# A minibinder against a Paludibacterium ribonuclease T2

The starting design was a helical minibinder of 93 residues, set against a ribonuclease T2 family protein from an unclassified Paludibacterium.

Target sequence: MRVSGKKTWRWLWCLAALVVLPAQAGNWILALSWAPGFCATHAEKRQCGDLADPQSFAARHLTLHGLWPEAQNCPATPLRPGDLPAGLERVMPGVRDGLAEHEWRKHGSCSGMQPNAYFRQMMDLADRVNGSSLGRFLSAHAGARVTLDELHAALTPDYADGRRSVRFICGGERLQEIRFYLNDWSSFLGKSGQAGLWRRAQGTDRCDDSVLL

Starting binder sequence: SAEDRAAMIAEIKDLLDGYDIDSLSDDELKSLIRQVIDIAAKYNGISEDDANALYDRASKGSPESKKAFLNELKQALVDEGDFDIEDLLYYYF

Computed backbone of the complex, before any changes:
Amino acid sequence: MRVSGKKTWRWLWCLAALVVLPAQAGNWILALSWAPGFCATHAEKRQCGDLADPQSFAARHLTLHGLWPEAQNCPATPLRPGDLPAGLERVMPGVRDGLAEHEWRKHGSCSGMQPNAYFRQMMDLADRVNGSSLGRFLSAHAGARVTLDELHAALTPDYADGRRSVRFICGGERLQEIRFYLNDWSSFLGKSGQAGLWRRAQGTDRCDDSVLL
Amino acid sequence: SAEDRAAMIAEIKDLLDGYDIDSLSDDELKSLIRQVIDIAAKYNGISEDDANALYDRASKGSPESKKAFLNELKQALVDEGDFDIEDLLYYYF
């Protein structure tokens, strides 16, 4: 008696499931904060306390604002403290000001992810941006004045279409936020095959030509 | 809906038109922010309790934070790009 057929059929179903995972596709916005610029007019917020140390993560790197699917305010259980991944507060200091609860209720609820997975995905995407040419440029020029064109040029080594799919948002002359318009984040700032992963941003950059980081 | 979003944008544009945000007193900034929250609540189905909590949060912000919020909102309305009133409030306050 040779029973040789069961293992092959299990693999075919697993492979088919992996091939048909379009759940990562969609109209998404990744929003990252530049705390040195944001906190210049918000010094009283608890999330801005890290800037007392110029070597803190928030002083040198982009921090999390949100990851936004197209839908909003889907039915969901309120976020619980145990749902937050370890290390989130360092890279999302807005947690100190209630940002995680807001982002889950309004946006994460529509992501199709469990709360812990949603915030881990945000952390991974922010880590990819901070490790990119743009992220290194921001870290090297924190506190300096740059041009909007230099910010877009810093994207080019990692993504040639950044002018179409990335928006810089200033308050006055200072950079406060960067938005990344995505169809699919699975290969975001990853290896090859980036066609169709990015989507056209709405609106224009909300910065003047001269930007204080 | 797209119709509700367009109507909300039109009402907030009408509200903010003619103001020099940077010249407003803190009481004027609070009043304007209250009205923005009330318009957003009308179109986005925000409860009265949640709208009051948003206002309480924003009213405690510095005058600089209130100006930053209203100036960002005014700019976003010109572009008619992606923005959300609750996200801006939680971001700025």

The binder sat on the target mainly through helices 4 and 5 and the loop between them. Helix 4 ran from the target's T41 and E44 to its R206. The binder's acidic D84, E86 and D87 faced a target helix bearing H102, R105, K106 and H107, while its Y90, Y91 and Y92 lay against the target's H102, S33, F38, H42 and H65.

All structures and binding changes described here were predicted by computation, and none was checked by experiment. Each variant was built on the best design so far and compared with it.

## Helix 5 and nearby sites

The first swap, L89I, was predicted to strengthen binding. Neither side chain made steady contact with the target from this position in helix 5. Elsewhere, the binder's E86 settled against the target's H102 and its D87 gained a salt bridge to K106, while its Y92 lost contact with F38. Isoleucine branches closer to the backbone than leucine and may have adjusted how the helix sat. I89 was carried forward.

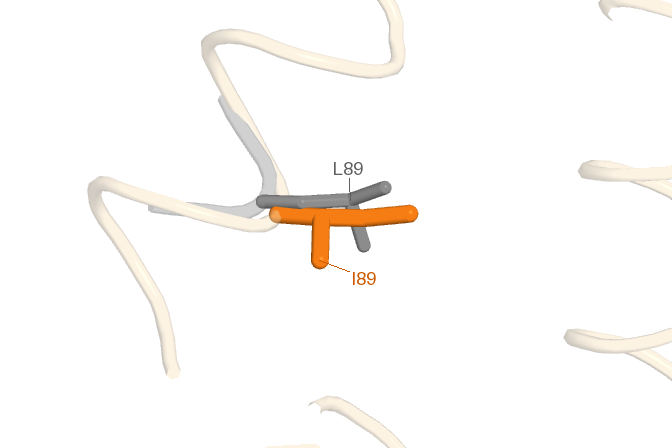
L89I, with no target residue close enough to draw; close-ups show the old side chain in gray, the new one in orange and target residues in blue. In every panel, a dashed line is a polar contact in that particular model; only those that persist from model to model count as bonds in the text.

With R57N/D82Y, the modelled interaction got weaker. In helix 3, R57 had donated a hydrogen bond to the backbone of the target's D97, whereas asparagine made no steady contact. In the loop after helix 4, Y82 reached the target's W68 and Q72 but gave up aspartate's hydrogen bond to Y181 and contact with Q202. Either swap could have been responsible, and both were dropped.

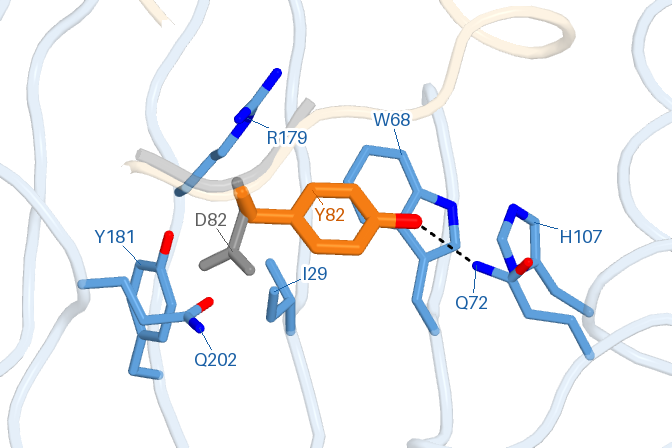
D82Y among target residues including I29, W68, Q72, Y181 and Q202.

Y91R brought a predicted loss. The tyrosine had rested against the target's S33, F38 and H65 and hydrogen-bonded to S33. Arginine still touched F38 and added a salt bridge to E177 and a hydrogen bond to the Q176 backbone, but it left S33 and H65. A flat ring with a hydroxyl seemed to suit this site better than a flexible, charged chain, so Y91 stayed.

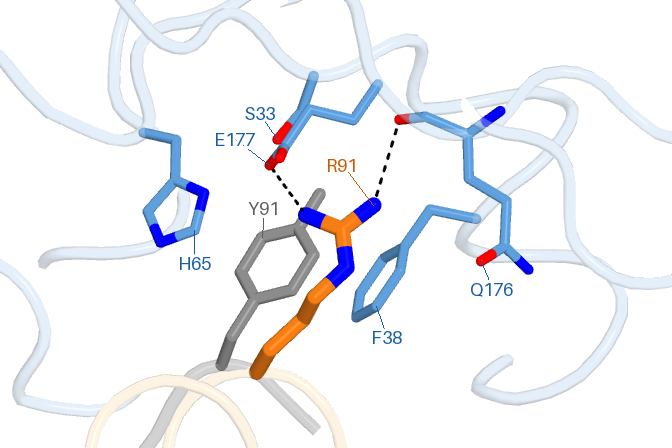
Y91R with the target's S33, F38, H65, Q176 and E177.

## Helix 4 and the flanking contacts

D79K/E86Q was expected to reduce affinity. In helix 4, D79 had formed a salt bridge with the target's R206 and a hydrogen bond to the T204 backbone; lysine merely lay against R206, bringing like charges together. Q86 hydrogen-bonded to the target's K106 but lacked glutamate's salt bridges to R105 and K106. Both swaps removed an acid from a basic surface, a plausible cause of the loss, and neither was kept.

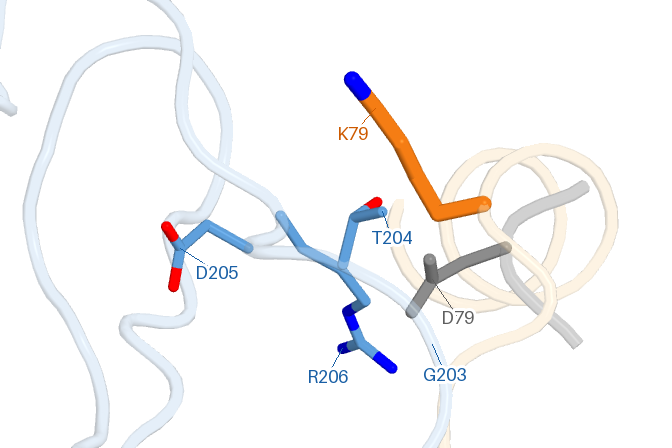
D79K beside the target's G203, T204, D205 and R206.

R57W was predicted to weaken binding sharply and was discarded. The complex could not be modelled reliably, leaving no new contacts to interpret. Tryptophan is bulky and lacks arginine's flexible reach, so it may have been unable to replace the bond to the target's D97 backbone.

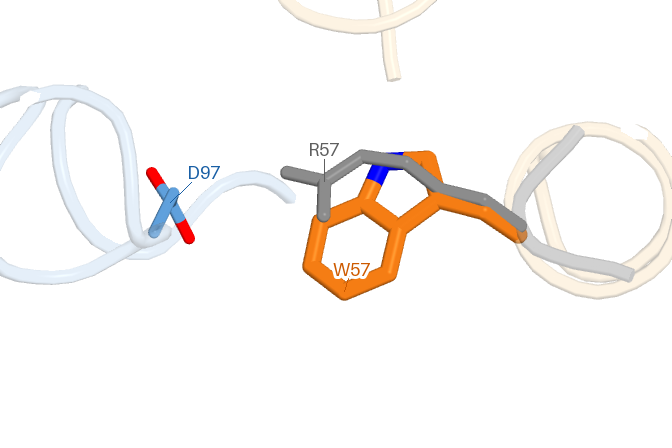
R57W near the target's D97.

A large predicted loss followed Q75L/D84Q, and the pair was set aside. Q75 had lain along the target's R206 and hydrogen-bonded to its backbone, while D84 had formed a salt bridge with K106. Leucine's side chain cannot hydrogen-bond and glutamine has no charge, but the variant's placement was too uncertain to show which mattered.

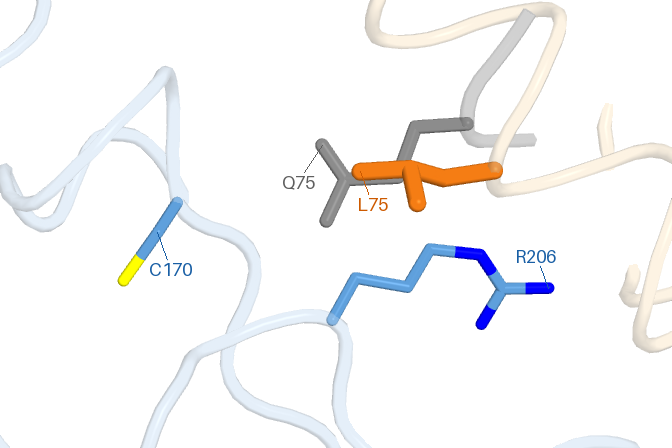
Q75L near the target's C170 and R206.

A76E weakened the modelled interaction. The alanine in helix 4 had only grazed the target's R206, and glutamate formed salt bridges with both R179 and R206. However, the binder's Q75, D79 and D82 all lost hydrogen bonds to the target's loop at T204 and R206. The new charge pairing may have come at the expense of the existing fit, and A76 remained.

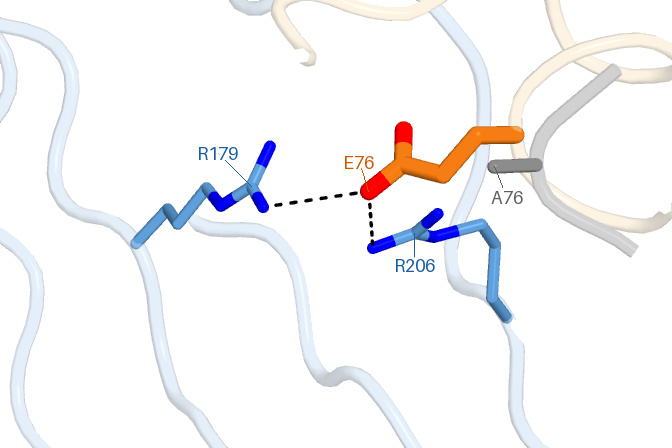
A76E with the target's R179 and R206.

E64L/Q75S was expected to enhance affinity. Early in helix 4, leucine nestled against the target's T41, which glutamate had hardly touched. Serine at 75 largely withdrew from R206, and the binder's D82 lost its backbone hydrogen bond to that arginine. Nonpolar contact with threonine's methyl group could explain the gain, although the swaps were not tested separately. Both joined I89 in the best design so far.

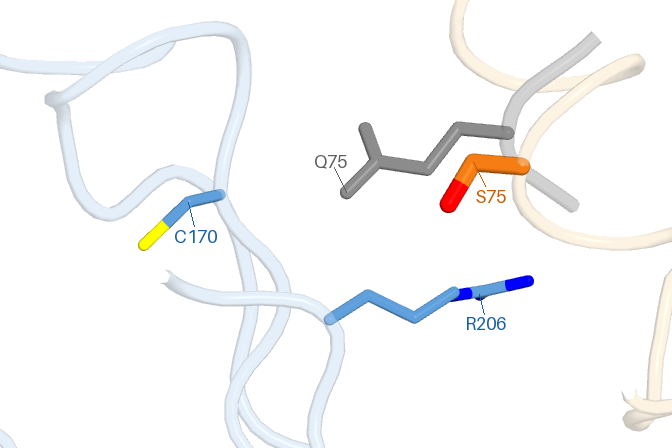
Q75S near the target's C170 and R206.

## The acidic stretch and supporting positions

For D84E, the prediction was a large loss. Glutamate touched the target's Q72 and K106 but did not form the salt bridge that aspartate had made with K106. The charge was unchanged, so the extra methylene probably put the carboxylate in the wrong place. D84 was retained.

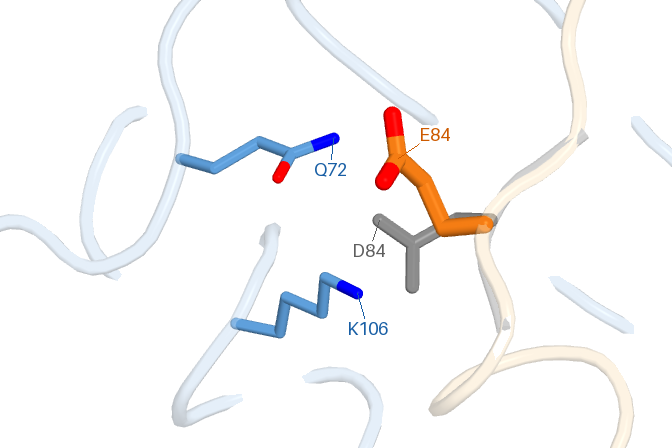
D84E with the target's Q72 and K106.

The modelled interaction became much weaker with E86S, which was not kept. From helix 5, glutamate had touched the target's H102 while pairing with both R105 and K106. Serine managed only a hydrogen bond to K106, and was presumably a poor substitute because it is short and neutral.

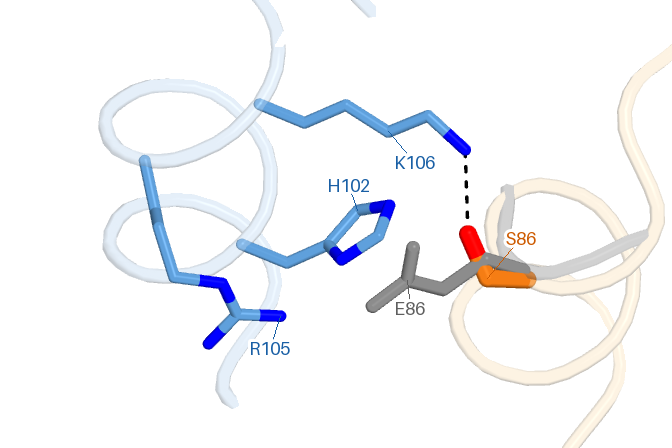
E86S facing the target's H102, R105 and K106.

D84T was expected to reduce affinity greatly and was also dropped. No dependable binding arrangement emerged. Threonine is similar in size to aspartate but cannot form its salt bridge with the target's K106. Together with D84E, this suggested that the loop position needed both a negative charge and a short reach.

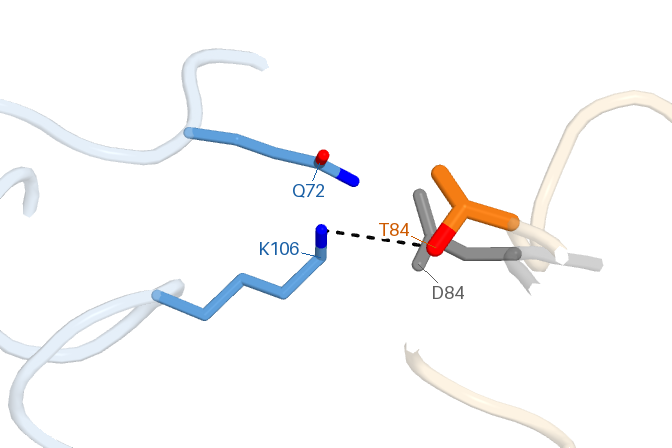
D84T near the target's Q72 and K106.

R57E produced a large predicted loss. Arginine had sat close to the target's positively charged K45, so reversing the charge might have looked helpful. Yet glutamate found no steady partner and could not donate a hydrogen bond to the D97 backbone. That bond apparently outweighed the nearby repulsion, and R57 stayed.

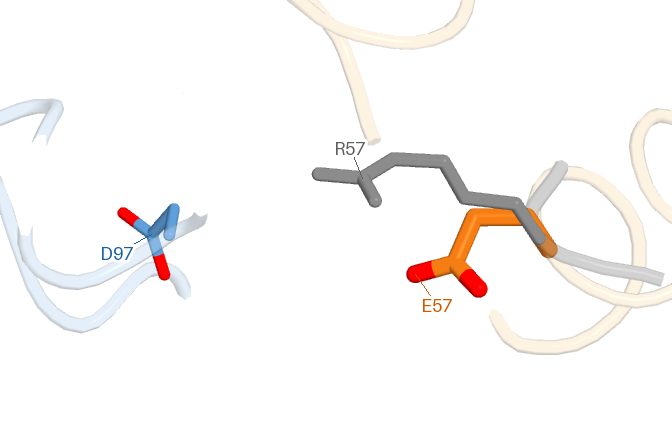
R57E near the target's D97.

E86H was predicted to weaken binding substantially. Histidine preserved the contact with the target's H102 but lost the salt bridges to R105 and K106. Touching H102 was seemingly not enough without the negative charge, so the swap was rejected.

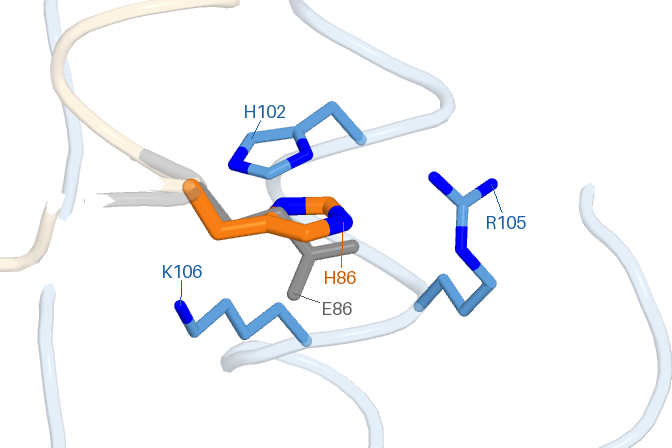
E86H facing the target's H102, R105 and K106.

L64E/I89L, which reversed two earlier swaps, made the modelled interaction far weaker. E64 again only brushed the target's T41, L89 still had no steady target contact, and the binder's D79 lost its hydrogen bond to the T204 backbone. Since S75 remained, it could not sustain the earlier gains alone. The result supported keeping L64 and I89 without separating their contributions.

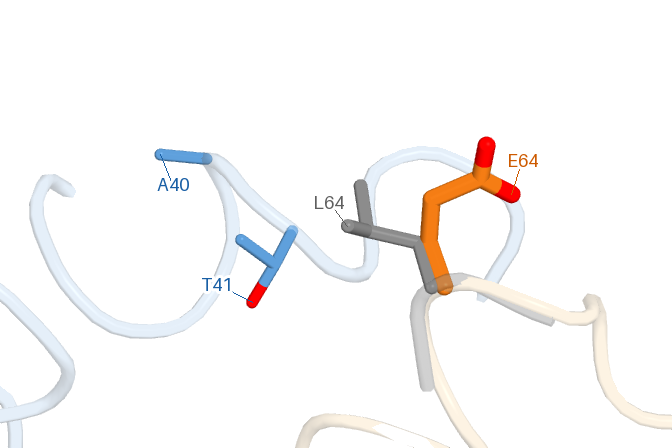
L64E beside the target's A40 and T41.

With E86M, affinity was expected to fall steeply, and glutamate stayed. The model gave no trustworthy placement for this variant. Methionine offers length but no charge to pair with the target's R105 and K106, which fitted the pattern of the other replacements at 86.

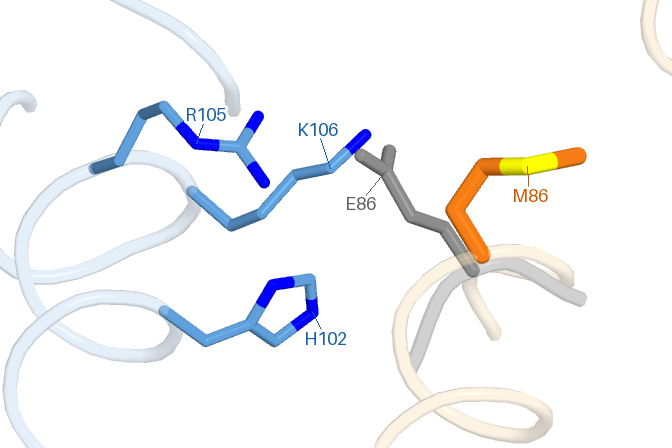
E86M near the target's H102, R105 and K106.

D82N/F93L gave a predicted loss. N82 still touched the target's I29 and bonded to R179 through its backbone, and it made a backbone hydrogen bond with Q202, but the bond to Y181 disappeared. At the binder's C-terminus, leucine preserved phenylalanine's backbone hydrogen bond to K45. The binder's D87 also lost its salt bridge to K106. The cost could not be assigned to either swap, and neither went forward.

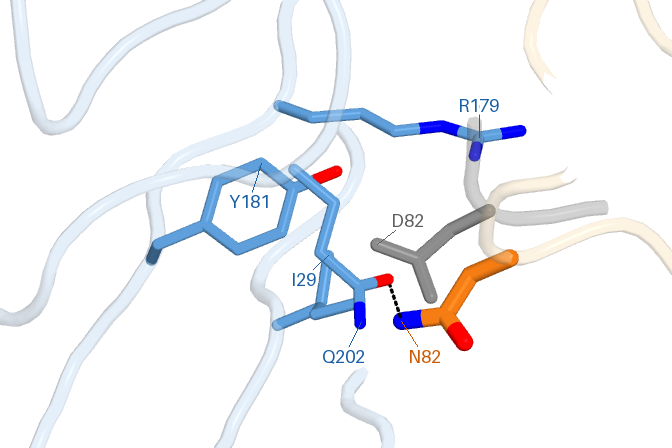
D82N with the target's I29, R179, Y181 and Q202.

## Helix 4 and the loop before it

E72N was predicted to strengthen binding. The binder's glutamate had formed a salt bridge with the target's R206, whereas N72 hydrogen-bonded to that residue through its backbone. The contacts did not clearly explain why this exchange helped, though an exposed salt bridge can be worth little when water competes for both partners. N72 entered the best design so far.

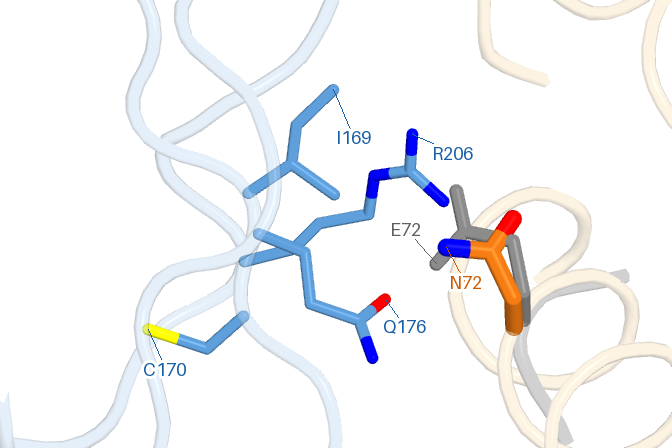
E72N with the target's I169, C170, Q176 and R206.

G61D led to a large predicted loss and was not kept. Glycine had made only glancing contact with the target's E44, and aspartate did no more with K45. Nearby, the binder's S62 lost its backbone hydrogen bond to E44, and its S65 lost a backbone bond to T41 and contact with H42. Glycine permits backbone angles that other residues resist, so the swap may have distorted this loop.

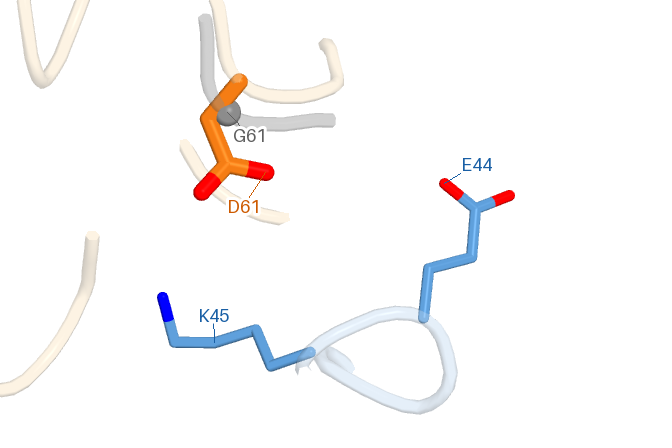
G61D near the target's E44 and K45.

## The whole interface

The best design overall carried E64L/E72N/Q75S/L89I. It was predicted to bind much more strongly than the starting design, and its interface was modelled with confidence.

Final binder sequence: SAEDRAAMIAEIKDLLDGYDIDSLSDDELKSLIRQVIDIAAKYNGISEDDANALYDRASKGSPLSKKAFLNNLKSALVDEGDFDIEDLIYYYF

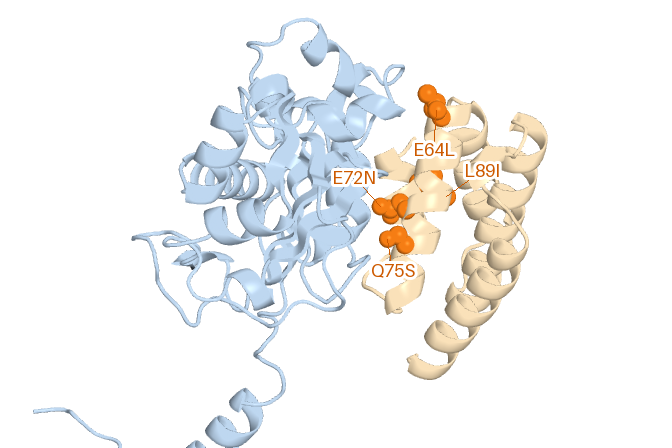
The final complex, with the target in pale blue, the binder in pale orange and side chains that differ from the start as orange spheres.

## What this target wants from a binder

The predictions favored precisely placed acids against the target's R105 and K106: a short aspartate at binder position 84 and a glutamate at 86. Beside them, D87 engaged the target's H102, K106 and H107, though it was never varied. Tyrosine was preferred to arginine at 91, against the target's S33, F38 and H65, with the untested Y90 and Y92 extending that aromatic surface.

Around this core, the models favored arginine at 57 to reach the target's D97 backbone, glycine at 61, and isoleucine at 89 despite its lack of direct contact. Leucine at 64, against the target's T41, was favored together with serine at 75. Near the target's R206, neutral asparagine was preferred at 72 and small alanine at 76. D79 and D82 also appeared worth keeping, although each was changed only as part of a pair.

The predictions argued against neutralizing 84 or 86, lengthening 84, replacing R57 or putting aspartate in place of G61. They also argued against adding salt bridges for their own sake: those introduced at 76 and 91 displaced existing contacts and came with weaker predicted binding.